Engineer: What surface of bacteriophage CII protein does this antibody Fv cover?

Analyst: An extended loop near the N-terminus, the helix after it and part of a later helix. All structures and binding effects here are model predictions, not experimental findings.

Engineer: The target sequence is: MFSKKGNSFPVGRDTLTDTEFAQVISSALKVEFGSARNSAKIIMQWTGVSQRTAKNWLSGANSPNGVHLILLARESNAVLKAMMLLAERPEMSLGASLFSLRRLLTETMAALDQVI

The starting Fv, numbered sequentially along each chain, is: VH: QVQLQQSDAELVKPGASVKISCKASGYTFTDYAMHWAKQKPEQGLEWIGYIDLGRDVIKYNEKFKGKATLTADKSSSTAYMQLNSLTSEDSAVYFCKRGRHTHWGQGTTLTVSS VL: DIQMTQSPASLSVSVGETVTITCRASENLLNLVAWYQQKQGKSPQLLVYAAKKLEDGVPSRFSGSGSGTQYSLKINSLQSEDFGSYYCQHSLTSRYTFGGGTRLEIK

Predicted complex (target, then binder):
Amino acid sequence: MFSKKGNSFPVGRDTLTDTEFAQVISSALKVEFGSARNSAKIIMQWTGVSQRTAKNWLSGANSPNGVHLILLARESNAVLKAMMLLAERPEMSLGASLFSLRRLLTETMAALDQVI
Amino acid sequence: QVQLQQSDAELVKPGASVKISCKASGYTFTDYAMHWAKQKPEQGLEWIGYIDLGRDVIKYNEKFKGKATLTADKSSSTAYMQLNSLTSEDSAVYFCKRGRHTHWGQGTTLTVSS
Amino acid sequence: DIQMTQSPASLSVSVGETVTITCRASENLLNLVAWYQQKQGKSPQLLVYAAKKLEDGVPSRFSGSGSGTQYSLKINSLQSEDFGSYYCQHSLTSRYTFGGGTRLEIK
């Protein structure tokens, strides 16, 4: 009898399933690329994976492993934001949003200076 | 084969406390979190919280902190929800549910008469 | 918290019709949406999870769709056993918010 804790982690704990995780990454990649036809090629350039693997990530048929997830997060703010949201640390992804907000505030201040 | 059997309906007075039980069978109790939800007549479902003995985690919907207390007993495979300081707003059917998506208990009707 | 808005609140239809129930969220749910059916006097039953994945044993006349902040449950060729209430739920965070529900009644 070799059914040991280390060899059979329970499925169905209150954590994401593989199916759910694949959908999250697929959704994040859709935010990143929209309807762009060359998205699989770009993912291949980012990660070094096959075209089939890139298409499977885009469709949600499979999910990336940890190494490939890191490579996607380096290149895609959408993937990074999804990871931080799943980790329940959405504030950790605020850097990109704060950068955009700061730029808008700078433009608004410049416009106000022109009136005064 | 998976079954969640909840305790019987309760009729209680305002200000009292009640403890609703959910006995699990047909699976390894600590492999899944036990969730609780509230349903008032003519209203939708509200998530109350979950207890996950396998991870030693308890999470509450902020609205129910202080109202609900979740506990569980591994040896009897039973989860409990205690509701305190009852008011008529607590009159509802309460469900336990195994894990994220599947297997609901039959519901326990709580009536708080005033 | 993520707000979930479900529409319509109720719908009166005949057997054989096709219905669509919509759930909107205040944030992108990354397809982590479930749909439940609740018949009167019964506990809820899972129909769809991960936005589009049909639970085993659920009839193929049910389908889920959507992405981002908007998701739908479609019921083709409605049967008499399909009347009841329907709820969406997000499972993106540990705060599993439900939509307000849709009551589907016989016309």
């Amino acid at each position: 009898m070799f059914s040991k804790k280390g060899n059979s982690f329970p499925v169905g704990r209150d954590t994401l399933t593989d199916t759910e995780f694949a959908q999250v990454i697929s959704s994040a990649l859709k935010v990143e690329f929209g309807s762009a036809r060359n998205s699989a090629k770009i993912i291949m350039q980012w990660t070094g994976v096959s075209q089939r693997t890139a298409k499977n990530w885009l469709s949600g048929a499979n999910s990336p492993n940890g190494v490939h997830l890191i490579l996607l997060a380096r290149e895609s703010n959408a993937v990074l934001k999804a990871m931080m949201l799943l980790a329940e640390r959405p504030e950790m992804s605020l850097g990109a949003s704060l950068f955009s907000l700061r730029r808008l505030l700078t433009e608004t201040m410049a416009a106000l200076d022109q009136v005064i | 084969q998976v079954q969640l059997q909840q305790s019987d309906a309760e009729l209680v007075k305002p200000g009292a406390s009640v403890k609703i039980s959910c006995k699990a069978s047909g699976y390894t109790f600590t492999d899944y979190a036990m969730h609780w939800a509230k349903q008032k007549p003519e209203q939708g479902l509200e998530w109350i919280g979950y207890i996950d003995l396998g991870r030693d985690v308890i999470k509450y919907n902020e609205k129910f902190k202080g109202k609900a207390t979740l506990t569980a007993d591994k040896s009897s495979s039973t989860a409990y929800m205690q509701l305190n300081s009852l008011t008529s707003e607590d009159s509802a059917v309460y469900f336990c549910k195994r894990g994220r998506h599947t297997h609901w208990g039959q519901g326990t009707t709580l009536t708080v008469s005033s | 918290d993520i707000q979930m808005t479900q529409s319509p609140a109720s719908l009166s239809v005949s057997v054989g019709e096709t219905v669509t129930i919509t759930c909107r969220a205040s944030e992108n749910l990354l397809n982590l949406v479930a749909w439940y059916q609740q018949k009167q006097g019964k506990s809820p039953q899972l129909l769809v999870y991960a936005a589009k994945k049909l639970e085993d044993g659920v009839p193929s006349r049910f389908s889920g769709s959507g992405s981002g902040t908007q998701y739908s449950l479609k019921i083709n060729s409605l049967q008499s056993e399909d009347f009841g209430s329907y709820y969406c739920q997000h499972s993106l965070t540990s705060r599993y918010t439900f939509g307000g529900g849709t009551r589907l009644e016989i016309k």

The first step combines VH D31Y and Y32S with VL A50Q and S94F. What do the original residues touch?

Analyst: VH Asp31 meets target Pro10, and VH Tyr32 hydrogen-bonds to the target's Val11 backbone. VL Ala50 rests against target Glu20 and Gln23, while VL Ser94 grazes target Glu88. The set is predicted to be very damaging. No reliable complex emerges, and no single substitution can be blamed.

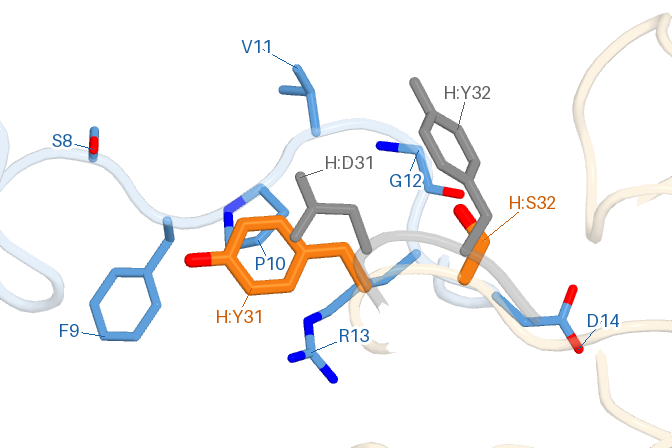
VH D31Y and Y32S overlaid on the earlier pose near target Pro10 to Asp14, with old side chains gray, new ones orange and target residues blue. Dashes in these pictures mark polar contacts in a single prediction; the description keeps to bonds found in a majority of the models.

Engineer: What about VH H35K and Y50R with VL N31L and L32V?

Analyst: VH His35 and Tyr50 engage target Asp14, VL Asn31 hydrogen-bonds to target Gln23, and VL Leu32 contacts target Leu16, Glu20 and Val24. These are expected to hurt badly, leaving the pose uncertain. Complementary charge near Asp14 apparently cannot offset the disruption.

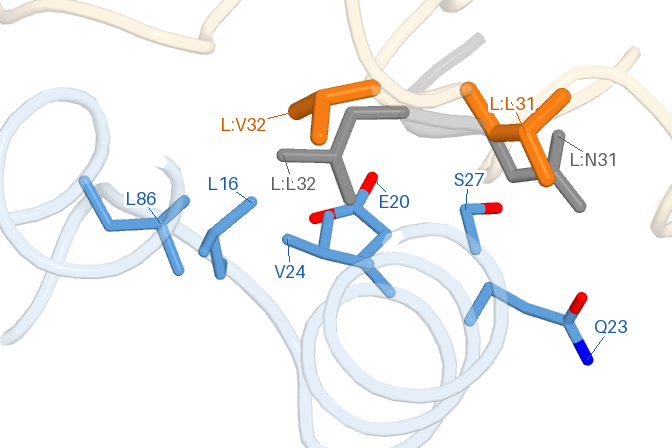
VL L32V and N31L beside target Leu16, Glu20, Gln23 and Val24.

Engineer: And VH Y32N with VL A50W?

Analyst: This replaces the tyrosine on target Val11 and Gly12 and the alanine against the helix. The pair is predicted to impair binding severely, with no dependable pose. Tryptophan may crowd the helix, or the lost ring may matter.

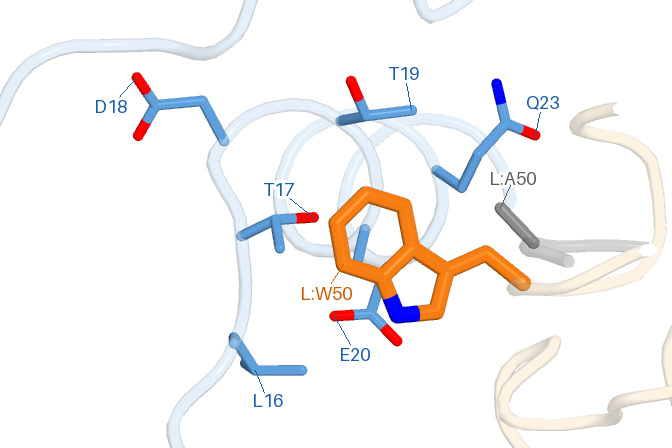
VL A50W overlaid on the earlier pose near target Thr19, Glu20 and Gln23.

Engineer: What does VL K53T do?

Analyst: VL Lys53 has no lasting target contact. The substitution is expected to enhance affinity and becomes the baseline. Threonine settles against target Thr19, and VL Lys52 no longer sits near the like-charged target Lys30. Either could contribute, though VH Tyr50 loosens from target Asp14.

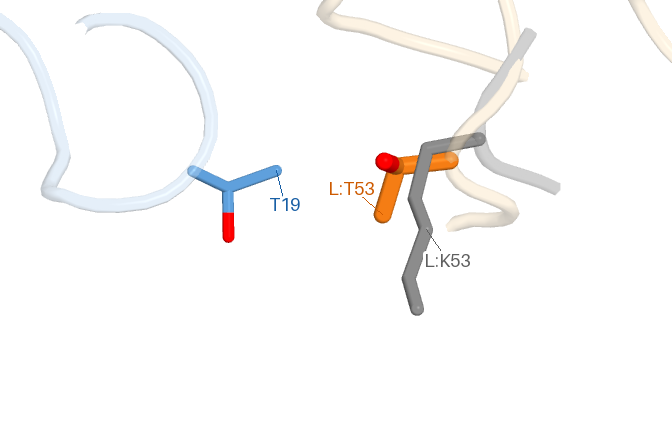
VL K53T beside target Thr19.

Engineer: Next, VH G54Q and G99R?

Analyst: VH Gly54 has no regular partner, and VH Gly99 brushes target Asp14. Together they are expected to reduce affinity sharply. The placement becomes unreliable, perhaps because these loops need glycine's compactness or flexibility.

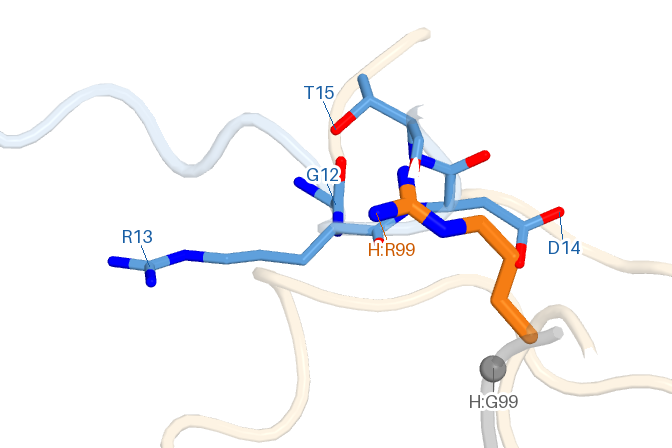
VH G99R overlaid on the earlier pose near target Arg13, Asp14 and Thr15.

Engineer: How about VL V33L?

Analyst: VL Val33 doesn't steadily touch the target. Leucine is predicted to be tolerated, and makes no lasting contact either. The baseline keeps valine.

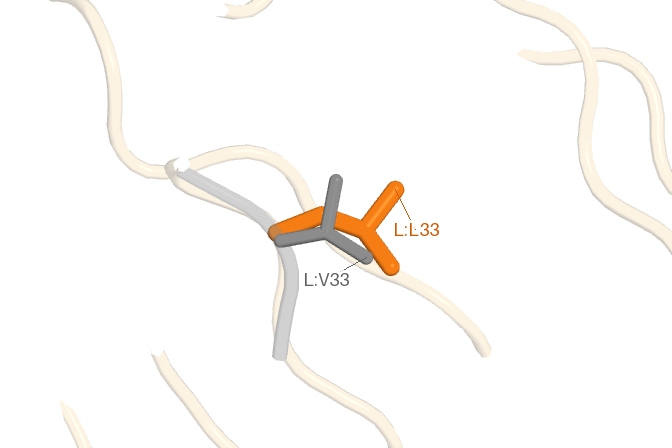
VL V33L, with no target residue close enough to draw.

Engineer: What happens with VH R100E?

Analyst: VH Arg100, in CDR-H3, contacts target Asp14 and forms a salt bridge with target Glu20. Glutamate is predicted to be highly damaging. No credible pose remains, plausibly because an acid now faces acids.

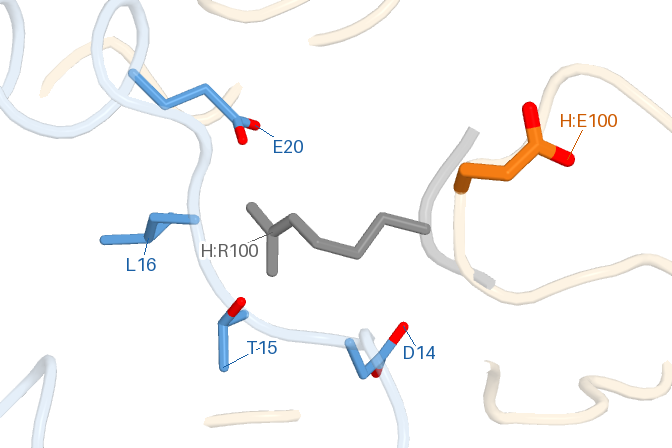
VH R100E overlaid on the earlier pose near target Asp14 and Glu20.

Engineer: Take VH G54L with VL Y49R, L92Y and Y96V.

Analyst: VL Tyr49, a framework residue, lies on target Thr19 and Glu20. VL Leu92 and Tyr96 skim target Leu85 and Asp14 respectively, and VH Gly54 is free. The combination is expected to hurt greatly and gives no trustworthy pose. Losing Tyr49's flat ring is one possible cause.

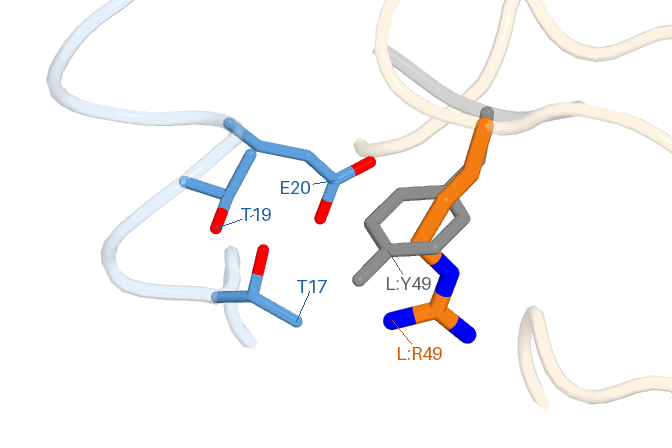
VL Y49R overlaid on the earlier pose near target Thr17, Thr19 and Glu20.

Engineer: And VH Y50W, G99F and R100K with VL Y49K?

Analyst: The original VH residues all reach target Asp14, Tyr50 and Gly99 only lightly. VH Arg100 and VL Tyr49 meet target Glu20. These substitutions are predicted to impair binding heavily, with no settled complex. Lysine keeps the charge at VH 100, but the new rings may crowd Asp14.

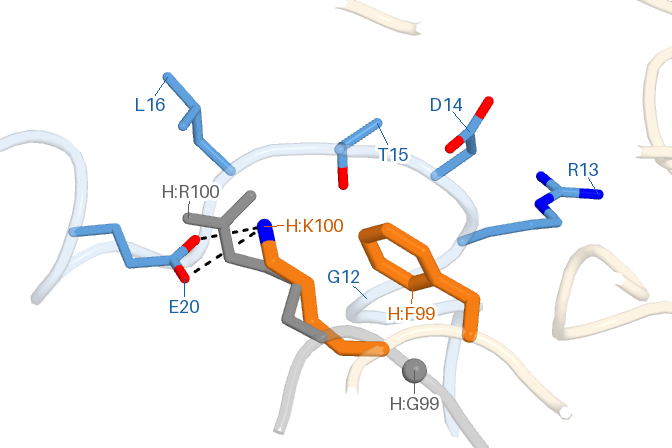
VH R100K and G99F near target Asp14, Leu16 and Glu20.

Engineer: What of VH D31E and G99A with VL Y49F and K52Q?

Analyst: VH Asp31 makes a backbone hydrogen bond with target Arg13, and VL Lys52 grazes target Gln23 and Ser59. VH Gly99 and VL Tyr49 sit as before. Though chemically mild, the set is expected to reduce affinity steeply. The pose is unresolved, so contacts cannot explain why.

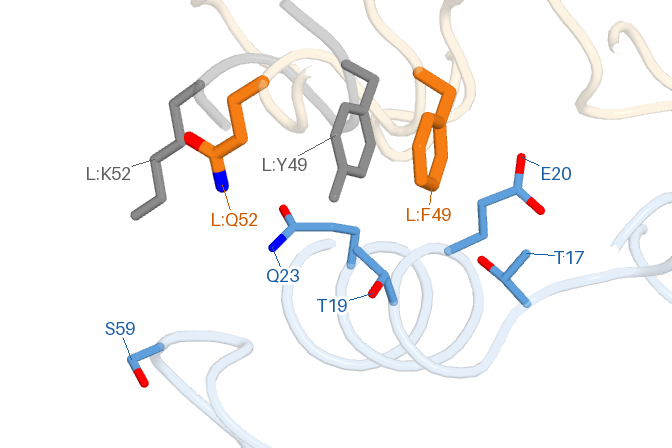
VL Y49F and K52Q near target Thr19, Glu20, Gln23 and Ser59.

Engineer: Does VH T30L matter?

Analyst: VH Thr30 has no steady partner here. The substitution is predicted to be neutral and isn't kept. Leucine reaches target Pro10, but VL Lys52 again approaches target Lys30, possibly cancelling any benefit.

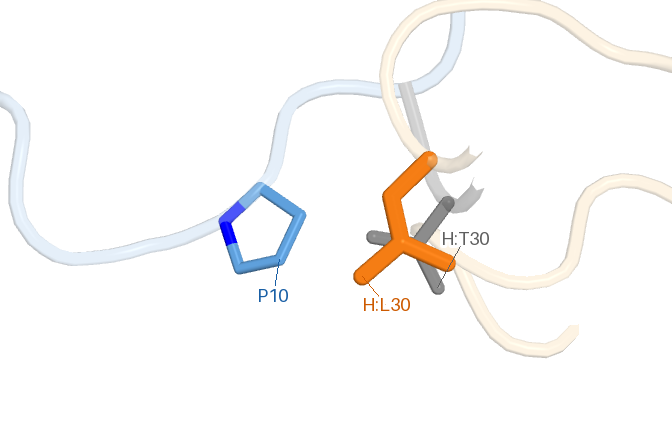
VH T30L beside target Pro10.

Engineer: How do VH Y50N and D56G fare?

Analyst: VH Tyr50 only brushes target Asp14, and VH Asp56 makes no stable contact. The pair is predicted to be advantageous and joins the baseline. VH Asn50 hydrogen-bonds to Asp14, while Gly56 stays clear. VH Arg100 also reaches target Leu16, and VL Leu92 meets target Leu85, although VH Arg55 nears the like-charged target Arg13. An amide probably suits the carboxylate, but the substitutions share the credit.

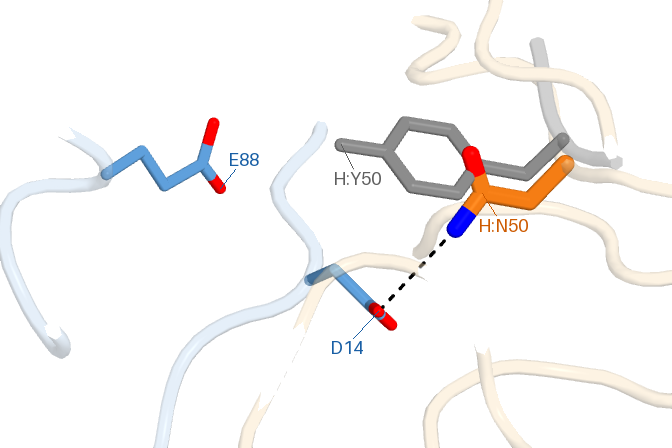
VH Y50N with target Asp14 and Glu88.

Engineer: What about VH R100L?

Analyst: The arginine now touches target Asp14 and Leu16 and still pairs with Glu20. Leucine is expected to hurt severely, leaving no convincing pose. Since a neutral residue also fares poorly, the salt bridge itself probably matters.

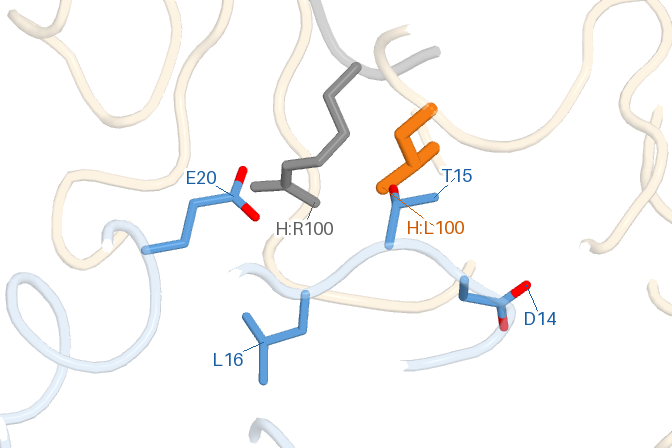
VH R100L near target Asp14, Leu16 and Glu20.

Engineer: And VH D52L?

Analyst: VH Asp52 lies against target Arg13. The substitution is predicted to impair binding and is dropped. Leucine only skims target Gly12 and Asp14. Losing the Arg13 contact may outweigh relief from VH Arg55 moving away from that arginine.

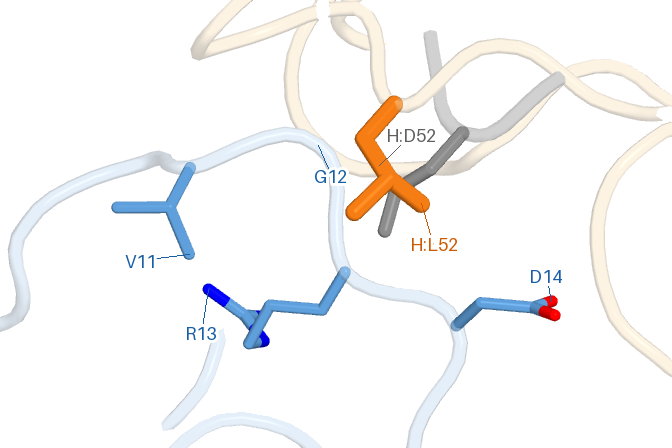
VH D52L near target Gly12, Arg13 and Asp14.

Engineer: Next, VL L30Y with R95P?

Analyst: VL Leu30 contacts target Val24, Ser27 and Ala82, while VL Arg95 has no steady partner. The pair is expected to help and is carried forward. Tyrosine extends to target Ala28 and Leu85, and proline stays off the target. VL Leu92 and Tyr96 lose contacts, and VH Arg55 leaves target Arg13. The ring's wider nonpolar coverage is a likely reason, though proline could reshape its own loop.

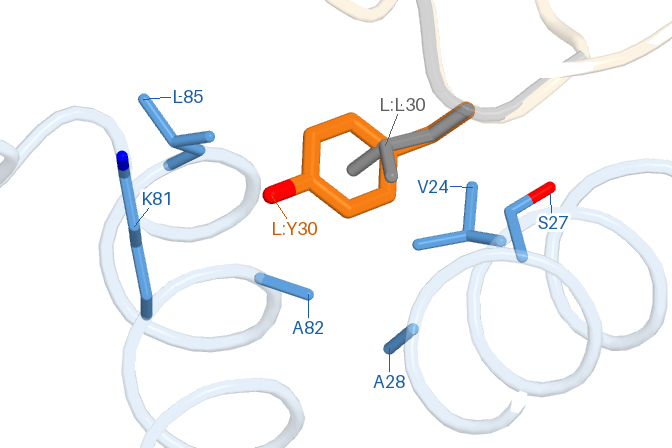
VL L30Y among target Val24, Ser27, Ala28, Ala82 and Leu85.

Engineer: What about VH D52L and H101L with VL E55A and Y96N?

Analyst: VH Asp52 rests on target Arg13, VH His101 grazes target Glu20, and neither VL residue holds a contact. This set is predicted to improve binding and becomes the baseline. VH Leu52 lies against target Asp14, VH Leu101 brushes target Thr17 and Glu20, and the VL positions remain unengaged. These contacts don't readily explain the gain.

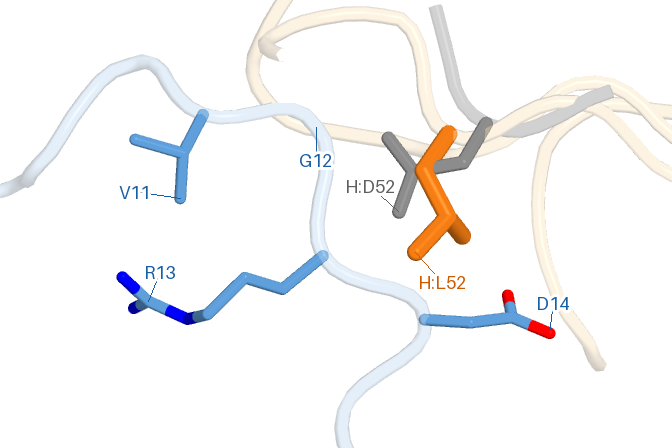
VH D52L in this combination, near target Arg13 and Asp14.

Engineer: What if VH L52D restores the aspartate?

Analyst: That removes leucine from target Asp14. It is predicted to be tolerated, with little change, so leucine stays. Aspartate sits near Asp14's like charge without evident cost, suggesting that the previous gain comes from the accompanying substitutions.

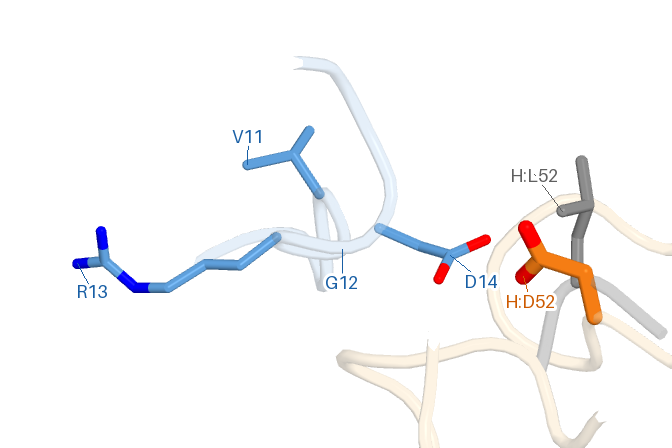
VH L52D near target Arg13 and Asp14.

Engineer: And VH N50Y with VL Y30L?

Analyst: VH Asn50 hydrogen-bonds to target Asp14, and VL Tyr30 spans both helices. Reverting them is expected to reduce affinity, so the baseline stands. VH Tyr50 touches Asp14 without that bond, and VL Leu30 misses target Ala28 and Leu85, although VL Leu92 regains Leu85. At least one of the replaced residues seems valuable.

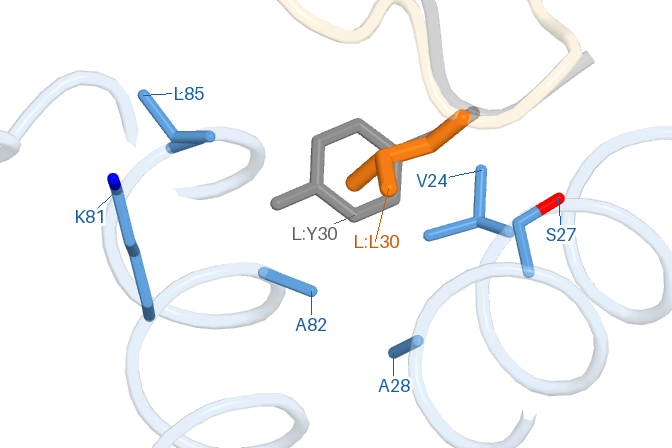
VL Y30L near target Val24, Ser27, Ala28, Ala82 and Leu85.

Engineer: Which design is best overall?

Analyst: The one carrying VH Y50N, D52L, D56G and H101L with VL L30Y, K53T, E55A, R95P and Y96N. It is predicted to bind far better than the start, with a confidently modelled interface.

Its sequence is: VH: QVQLQQSDAELVKPGASVKISCKASGYTFTDYAMHWAKQKPEQGLEWIGNILLGRGVIKYNEKFKGKATLTADKSSSTAYMQLNSLTSEDSAVYFCKRGRLTHWGQGTTLTVSS VL: DIQMTQSPASLSVSVGETVTITCRASENLYNLVAWYQQKQGKSPQLLVYAAKTLADGVPSRFSGSGSGTQYSLKINSLQSEDFGSYYCQHSLTSPNTFGGGTRLEIK

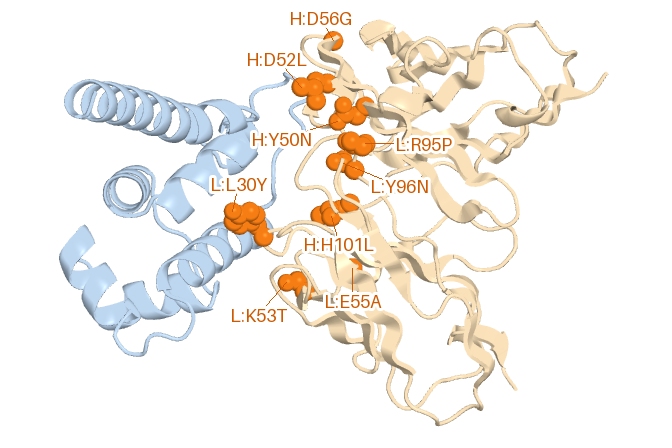
The final complex, with the target pale blue, the binder pale orange and side chains differing from the start as orange spheres.

Engineer: So what does this target want?

Analyst: The predictions favor meeting its acids with positive or hydrogen-bonding side chains. VH Arg100 pairs with target Glu20, VH His35 and Asn50 bond to target Asp14, and VH Lys59 pairs with target Glu88.

On the helices, they favor an aromatic at VL 30 across target Val24, Ala28, Ala82 and Leu85, with nonpolar VL Leu32 alongside and VL Asn31 bonding to target Gln23. VL Tyr49, small Ala50 and short Thr53 cover target Thr19.

Above all, they argue against glutamate or leucine at VH 100. Enlarging VH Gly54, VH Gly99 or VL Ala50, or replacing VH Tyr32 or VL Tyr49, also looks risky, though that evidence comes only from combined substitutions.